Designing a minibinder for a haloacid dehalogenase-like hydrolase

The binder covers a surface of the target, a Flavobacteriaceae haloacid dehalogenase-like hydrolase, where an exposed strand edge runs beside a hydrophobic patch bordered by charged residues. All the structures here, and the verdicts on binding drawn from them, are computed rather than measured.

Target sequence: MKISFDFDSTLSEPEMQELALKFISKGVDVSVTTSRREKMQGLNFSNEDLFEVTDKLGINRDKVVFTNFNPKYQYLKDFDMHFDDDEVEINDINNFPIKCIGFFFEPKVNTNLEKQY

Starting binder, 75 residues: MAYILRPLTKDDDGDPRSVRLTFFEDDDGDPKVKVVNSPLDEEDDDESETTANVTPDEFADMVYELGQEAARRYR

The two are predicted to dock like this:
Amino acid sequence: MKISFDFDSTLSEPEMQELALKFISKGVDVSVTTSRREKMQGLNFSNEDLFEVTDKLGINRDKVVFTNFNPKYQYLKDFDMHFDDDEVEINDINNFPIKCIGFFFEPKVNTNLEKQY
Amino acid sequence: MAYILRPLTKDDDGDPRSVRLTFFEDDDGDPKVKVVNSPLDEEDDDESETTANVTPDEFADMVYELGQEAARRYR
Repeated sequence: MKISFDFDSTLSEPEMQELALKFISKGVDVSVTTSRREKMQGLNFSNEDLFEVTDKLGINRDKVVFTNFNPKYQYLKDFDMHFDDDEVEINDINNFPIKCIGFFFEPKVNTNLEKQY
Repeated sequence: MAYILRPLTKDDDGDPRSVRLTFFEDDDGDPKVKVVNSPLDEEDDDESETTANVTPDEFADMVYELGQEAARRYR
């Protein structure tokens, strides 16, 4: 079982970190698939925040896939699930003929209305 | 804490369904999941809603199993 998370507004959120840890505790192979660019050289490592989280969760840094703004479905052929807050990416994943199932993550979206019902 | 996960699945006839999982704490602080299963066809009125008690660990199990089931039926 291979599961992937987006970072920005997804694995950067404590809710998704908690979910990812539960998957890891079950022996799931967890990766990060991000549209960010991987910097080869630079004085400012803009991915420090991402690696701080993956290190905390015990996700090996070679499990981080940088798509460099390319569509994520192209990188997810071997994955069973992907979590992302970007509905366009999730729709592409679910409409392309790969085994991966996209889970659209909506953090804190109008939860007061949900509680009223 | 509350958040929503929306996987795409199919029913037993192979018609696409949207499943909306809302994980939240009720007014007493008890963790719950609200499951809304809807047809993608807006003209179809076959929607179901269920609320159940779950721990965070049980919710993670539910998401894991749903994804595996969806992949087997859909893919």

At the start, the binder's first strand pairs with the backbone of target F104 and E106, while its helix lies across target K22, F23, F83, I101 and F103. Each candidate is made from, and compared with, the parent sequence, meaning the best design so far.

1. Q: What does G67→K do to predicted affinity? A: It lowers it. In the binder's helix, glycine only grazes target M81, I101 and F103. Lysine reaches target M1 and forms a salt bridge with D80, but the binder now sits differently. A long, charged side chain probably cannot fit where the helix passes so close to hydrophobic residues. The parent sequence stays.

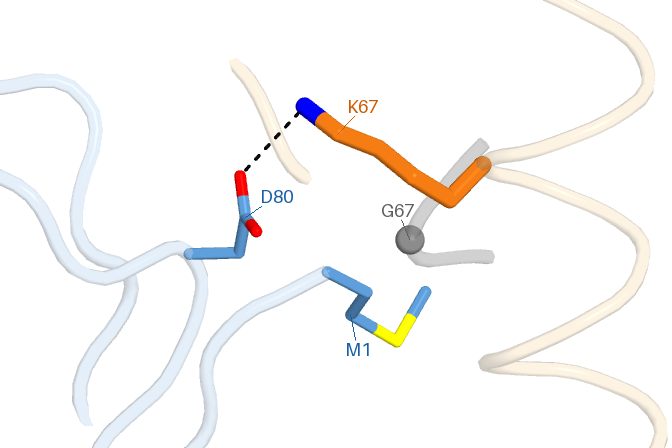
G67→K near target M1 and D80, with the old binder laid onto the new pose, the old residue gray, the new one orange and target residues blue. These views use one predicted model apiece and draw its polar contacts as dashes; the text counts only contacts that most of the models share.

2. Q: Does V63→Y weaken the modelled interaction? A: Yes, it does. Valine, on the helix, nestles against target F23, F83 and F103. Tyrosine keeps F103 and trades the other two for M81 as the binder changes position. The phenylalanine cluster seems to lack room for a large ring, and valine is retained.

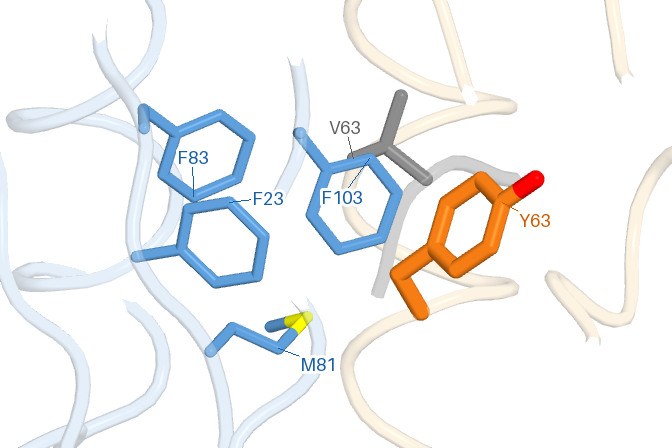
V63→Y with target F23, M81, F83 and F103.

3. Q: Can you tell me whether L8→W with E25→W improves or worsens predicted binding? A: It worsens it greatly. Binder L8, on the first strand, rests against target N94, while E25 on the second strand has no lasting contact. With both tryptophans the binder cannot be placed reliably, so there are no contacts to explain the loss. Neither mutation is kept.

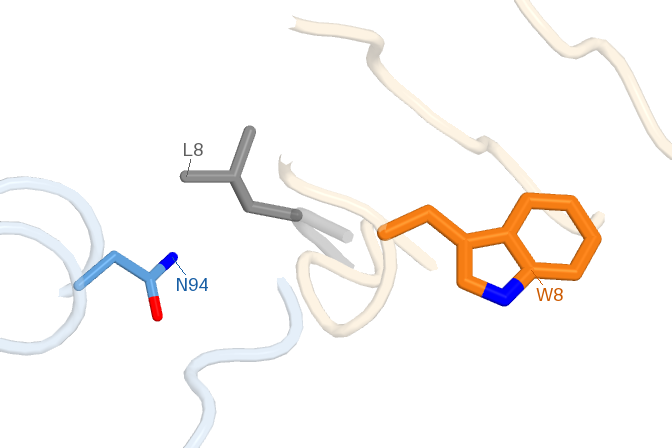
L8→W beside target N94, with the variant laid onto the earlier design's pose.

4. Q: What do L8→Q and A60→L do to computed affinity? A: They lower it. On the helix, leucine extends alanine's contact with target K22 to L19, F23 and K26, but glutamine lets go of target N94. The binder shifts, separating its Y3 from target F105 and breaking the salt bridge from its R6 to target E87. Extra bulk on the helix may disturb the strand, though either mutation could be responsible.

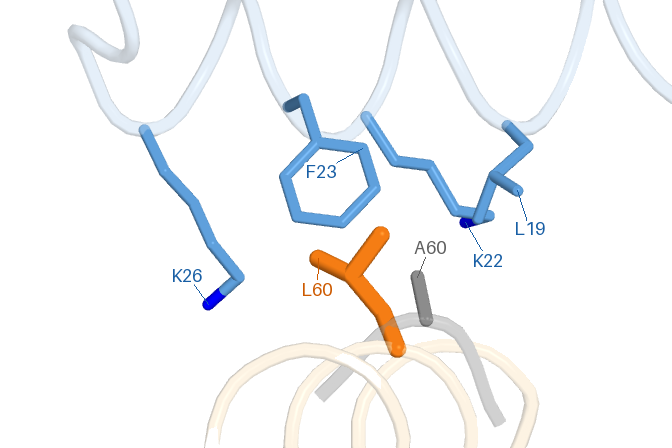
A60→L with target L19, K22, F23 and K26.

5. Q: Do R6→D and Y64→F weaken the predicted interaction? A: No, it is essentially unaffected. On the first strand, aspartate gives up arginine's salt bridges to target E87 and E106 but preserves the backbone hydrogen bond to F104. On the helix, phenylalanine keeps tyrosine's contacts with target M1, F23 and V28 and adds I3. Either those bridges matter little or the mutations offset each other. The parent sequence is unchanged.

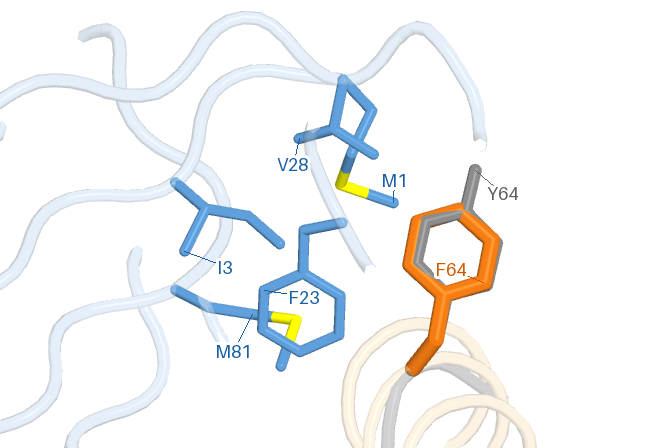
Y64→F with target M1, I3, F23, V28 and M81.

6. Q: Do P31→R and Y64→L improve or worsen modelled binding? A: They improve it, giving a new parent sequence. On the third strand, arginine forms a salt bridge with target E18, where proline had no steady partner. Leucine stays against target F23 and exchanges M1 and V28 for M81. Nearby, binder F59 and A60 gain target L19 and F23 respectively, although binder D57 loses its bridge to K22. Both the new charge pair and a better seated helix could contribute.

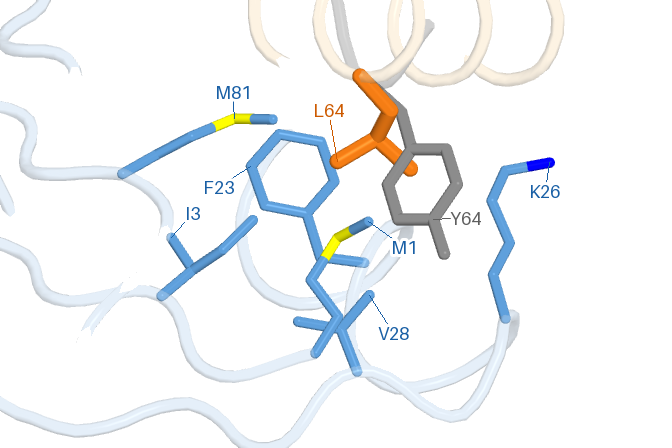
Y64→L with target M1, I3, F23, K26, V28 and M81.

7. Q: What does R75→K do to predicted affinity? A: Nothing meaningful; it holds steady. The binder's terminal arginine hydrogen bonds to the backbone of target K99, whereas lysine reaches the backbone of I93, N94, F96, I98 and C100. The wider contacts bring no clear benefit, perhaps because either positive side chain suits these carbonyls. Arginine stays.

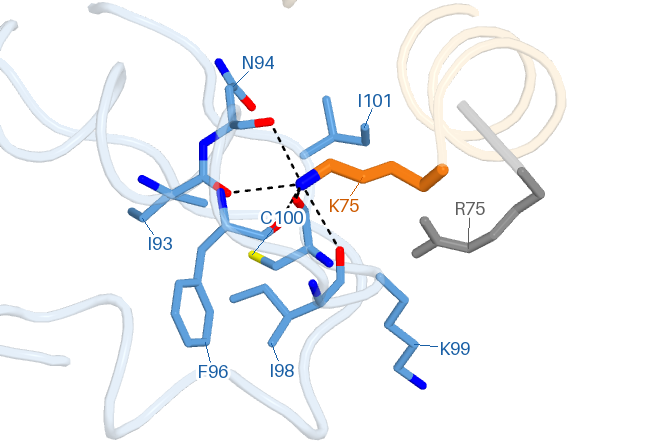
R75→K with target I93, N94, F96 and I98 through I101.

8. Q: Does L8→Y weaken the computed interaction? A: Yes, it weakens it. Leucine's contact with target N94 disappears, tyrosine finds no stable replacement, and the binder adopts another placement. Since this mutation stands alone, it suggests that a bulky aromatic fits poorly at this end of the first strand.

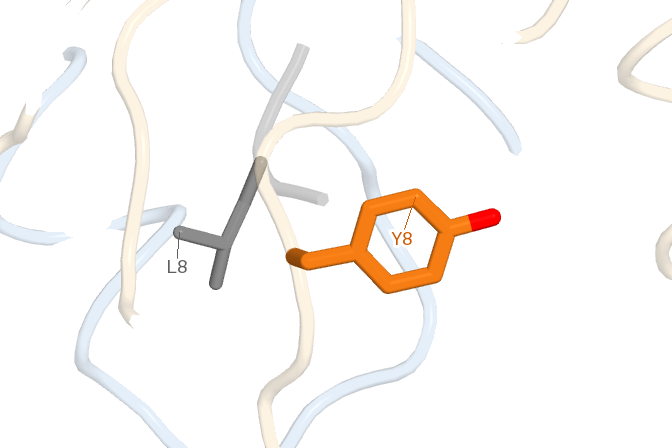
L8→Y, with the old binder laid onto the new pose and no target residue near enough to draw.

9. Q: Can you tell me whether M1→Q, R31→P, D45→G and L66→F improve or worsen predicted binding? A: They worsen it. Phenylalanine on the helix meets target I101, where leucine only brushed F103, and the binder lies differently. Proline removes the salt bridge to target E18, and neither new loop residue, Q1 or G45, holds a contact. The lost bridge and the added bulk are both plausible causes.

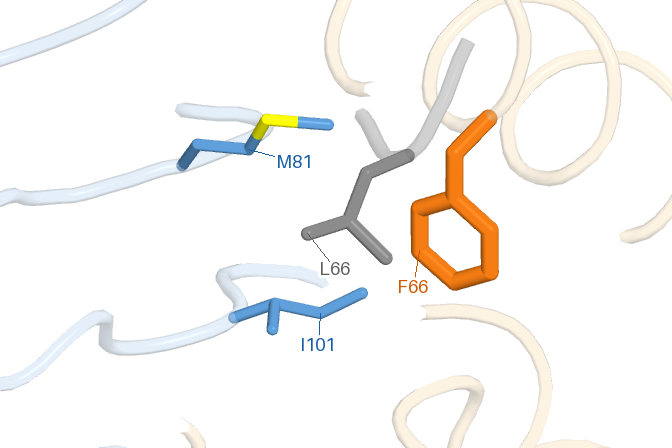
L66→F near target M81 and I101, with the old binder laid onto the new pose.

10. Q: What do A2→E and F24→H do to modelled affinity? A: They lower it. Binder A2, just ahead of the first strand, shares a backbone hydrogen bond with target K108. Glutamate loses it and merely skims target E15, P107, K108 and T111. Binder position 24 has no lasting contact either way. The missing bond may explain the drop, though histidine could also unsettle the binder's own sheet.

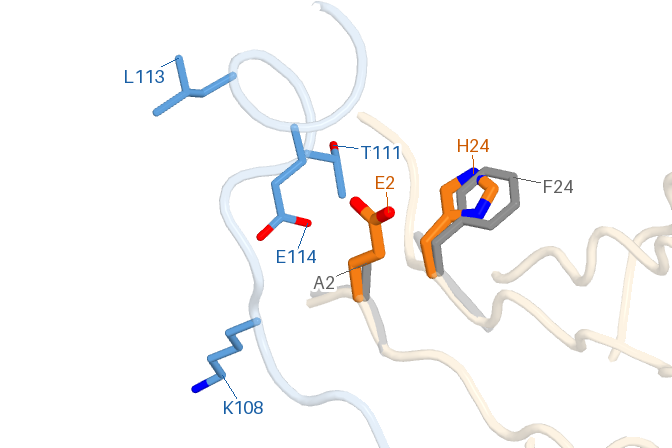
A2→E and F24→H with target K108, T111, L113 and E114.

11. Q: Does P7→V weaken the predicted interaction? A: No, it tightens markedly, and this candidate becomes the parent sequence. Both residues lie against target F103. Elsewhere, binder R20 gains a salt bridge to target E106, while binder L8 eases away from N94. These changes hardly explain so large a gain. Valine favors strand geometry and has the backbone NH that proline lacks, so it probably steadies the strand that pairs with the target.

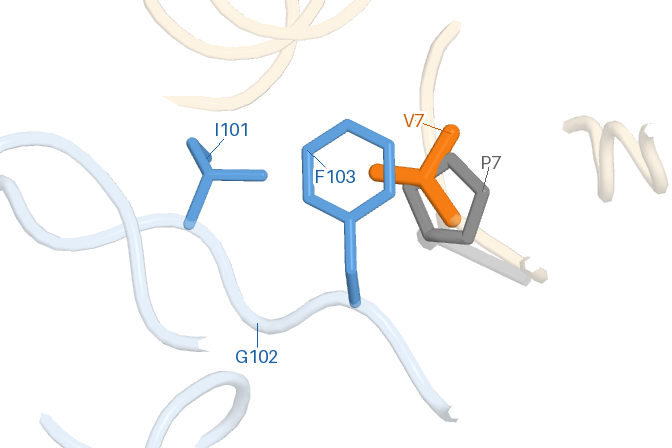
P7→V with target I101, G102 and F103.

12. Q: Do Y3→V, L8→Y, R20→Y and D27→E improve or worsen computed binding? A: They worsen it. On the first strand, valine keeps target E15 and F105 but no longer reaches M16. Tyrosine at 20 forfeits the salt bridge to target E106, tyrosine at 8 only grazes N91 and N94, and the loop glutamate has no steady partner. Thinner packing and the lost bridge may both count, and L8→Y has already fared poorly alone.

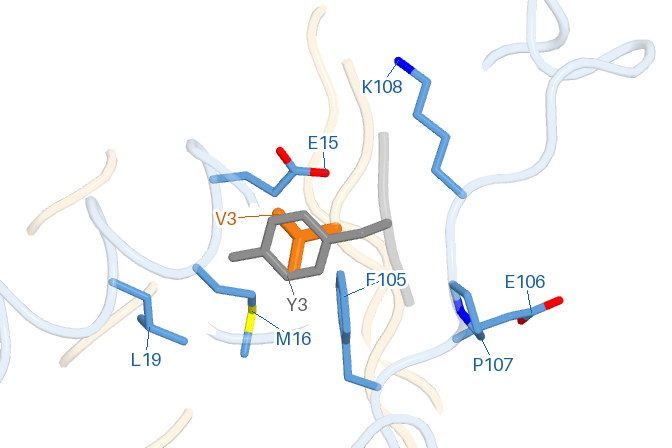
Y3→V with target E15, M16, L19 and F105 through K108.

13. Q: What does L8→P do to predicted affinity? A: Nothing meaningful. Proline settles against target N94 and I101, where leucine now only brushes N94. However, binder L5 loses target M16, and binder R20 loses its bridge to E106. Gains and losses may cancel, so this compact residue appears tolerated at the strand's end. The parent sequence keeps leucine.

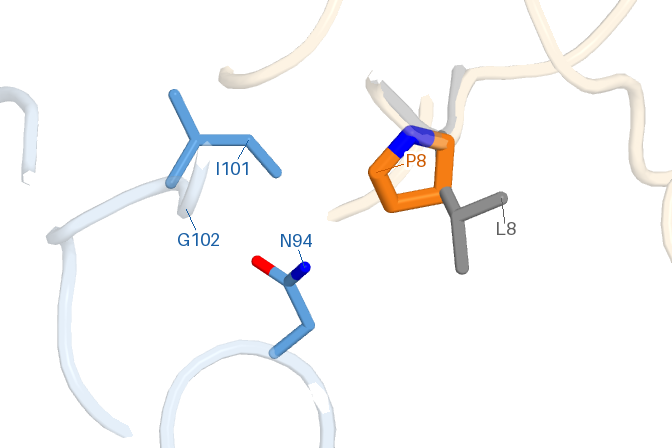
L8→P with target N94, I101 and G102.

14. Q: Do K32→Y, K34→L, A60→I and A70→D weaken the modelled interaction? A: Yes, severely. On the helix, aspartate loses alanine's contact with target I101, while isoleucine adds target L19 and K26 to K22 and F23. Binder positions 32 and 34 make no steady contact before or after, and binder R20 parts from target E106. A charge facing hydrophobic I101 is a likely cost, as is crowding at 60, but neither is tested alone.

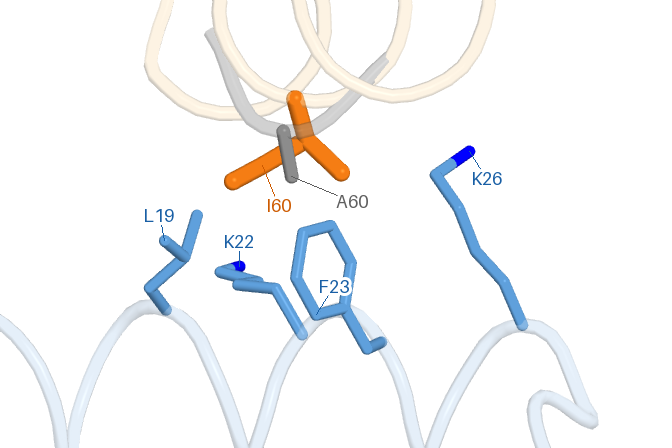
A60→I with target L19, K22, F23 and K26.

15. Q: Can you tell me whether M1→G, I4→A, K34→R and Y74→R improve or worsen predicted binding? A: They improve it, and all four enter the parent sequence. Where tyrosine had only glancing contacts, binder R74 leans on target I101 and hydrogen bonds to the backbone of I98 and C100. Binder R34 gains a salt bridge to target E114, despite positive K115 nearby. Glycine's backbone bonds to target E15, and alanine preserves the strand pairing with E106. The added polar contacts plausibly help, though no single mutation can take the credit.

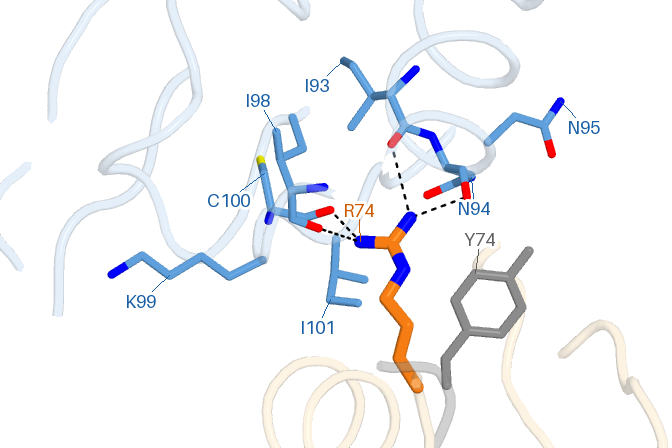
Y74→R with target I93 through N95 and I98 through I101.

16. Q: What do G1→A, L5→I, D61→N and V63→T do to computed affinity? A: It holds steady, and the parent sequence stands. Alanine loses the bond to target E15, isoleucine trades target M16 for F103, and asparagine replaces the salt bridge to target K26 with a hydrogen bond. Threonine keeps all of valine's phenylalanine contacts, unlike the earlier tyrosine, suggesting that a small, branched shape is what suits position 63.

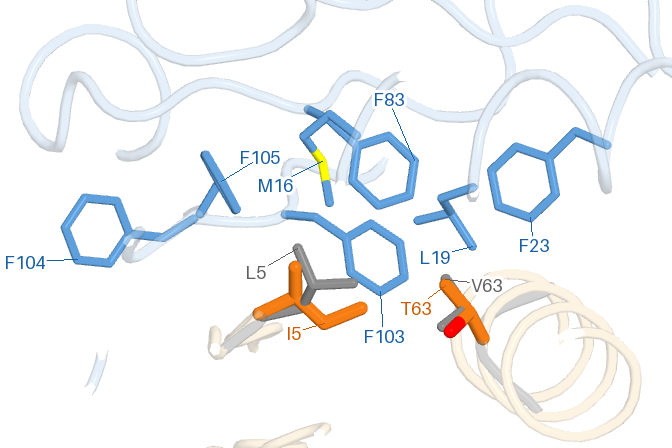
L5→I and V63→T with target M16, L19, F23, F83 and F103 through F105.

17. Q: Does A2→G weaken the predicted interaction? A: No, it is essentially unaffected, and alanine stays. Glycine retains the backbone hydrogen bonds to target K108 and V109, although packing against V109 goes, as does the bond from binder G1 to target E15. Taken with the earlier glutamate, this suggests that backbone pairing matters more here than the methyl group.

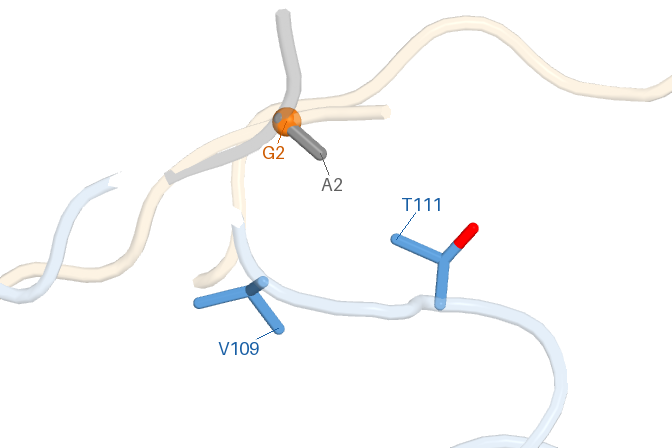
A2→G with target V109 and T111.

The best design is candidate 15, which carries M1→G, I4→A, P7→V, P31→R, K34→R, Y64→L and Y74→R. It is predicted to bind far better than the starting binder, and its interface is modelled with confidence.

Final sequence: GAYALRVLTKDDDGDPRSVRLTFFEDDDGDRKVRVVNSPLDEEDDDESETTANVTPDEFADMVLELGQEAARRRR

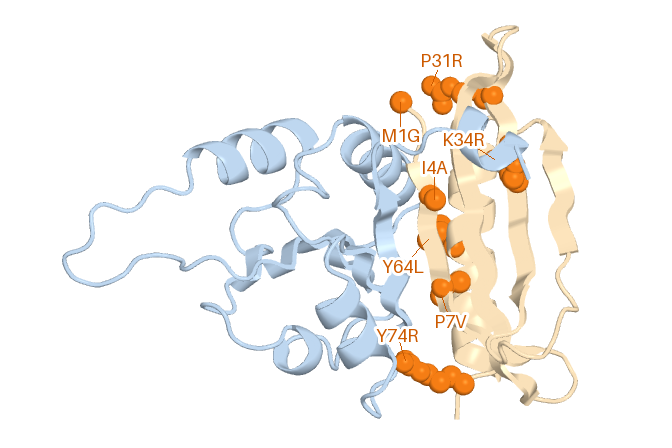
The whole final complex, with the target pale blue, the binder pale orange and side chains that differ from the start as orange spheres.

What, then, does this target want? The predictions favor a binder strand that pairs through positions 4 and 6 with target E106 and F104, extended by position 2 against K108 and V109. Hydrophobic side chains at binder Y3, L5 and V7 cover target M16, F83, F103 and F105. Valine in place of proline at 7 is the one gain traced to a single mutation.

Along the binder's helix, they favor a small, branched residue at 63 against the phenylalanine cluster, a hydrophobic one such as leucine at 64, and very small residues at 60, 67 and 70. Around the rim, they favor arginines: binder R20 and R34 near target E106 and E114, and R74 at the backbone of I98 and C100. That evidence comes from combined mutations, and binder R31 no longer shows its bridge to target E18 in the final model.

The predictions argue against lysine at 67 and tyrosine at 8 or 63 and, less directly, against bulk at 60 or acidic residues at 2 and 70. Several larger side chains gain local contacts in candidates that fare worse overall, so the better prospect is a residue that fits while leaving both strand and helix seated.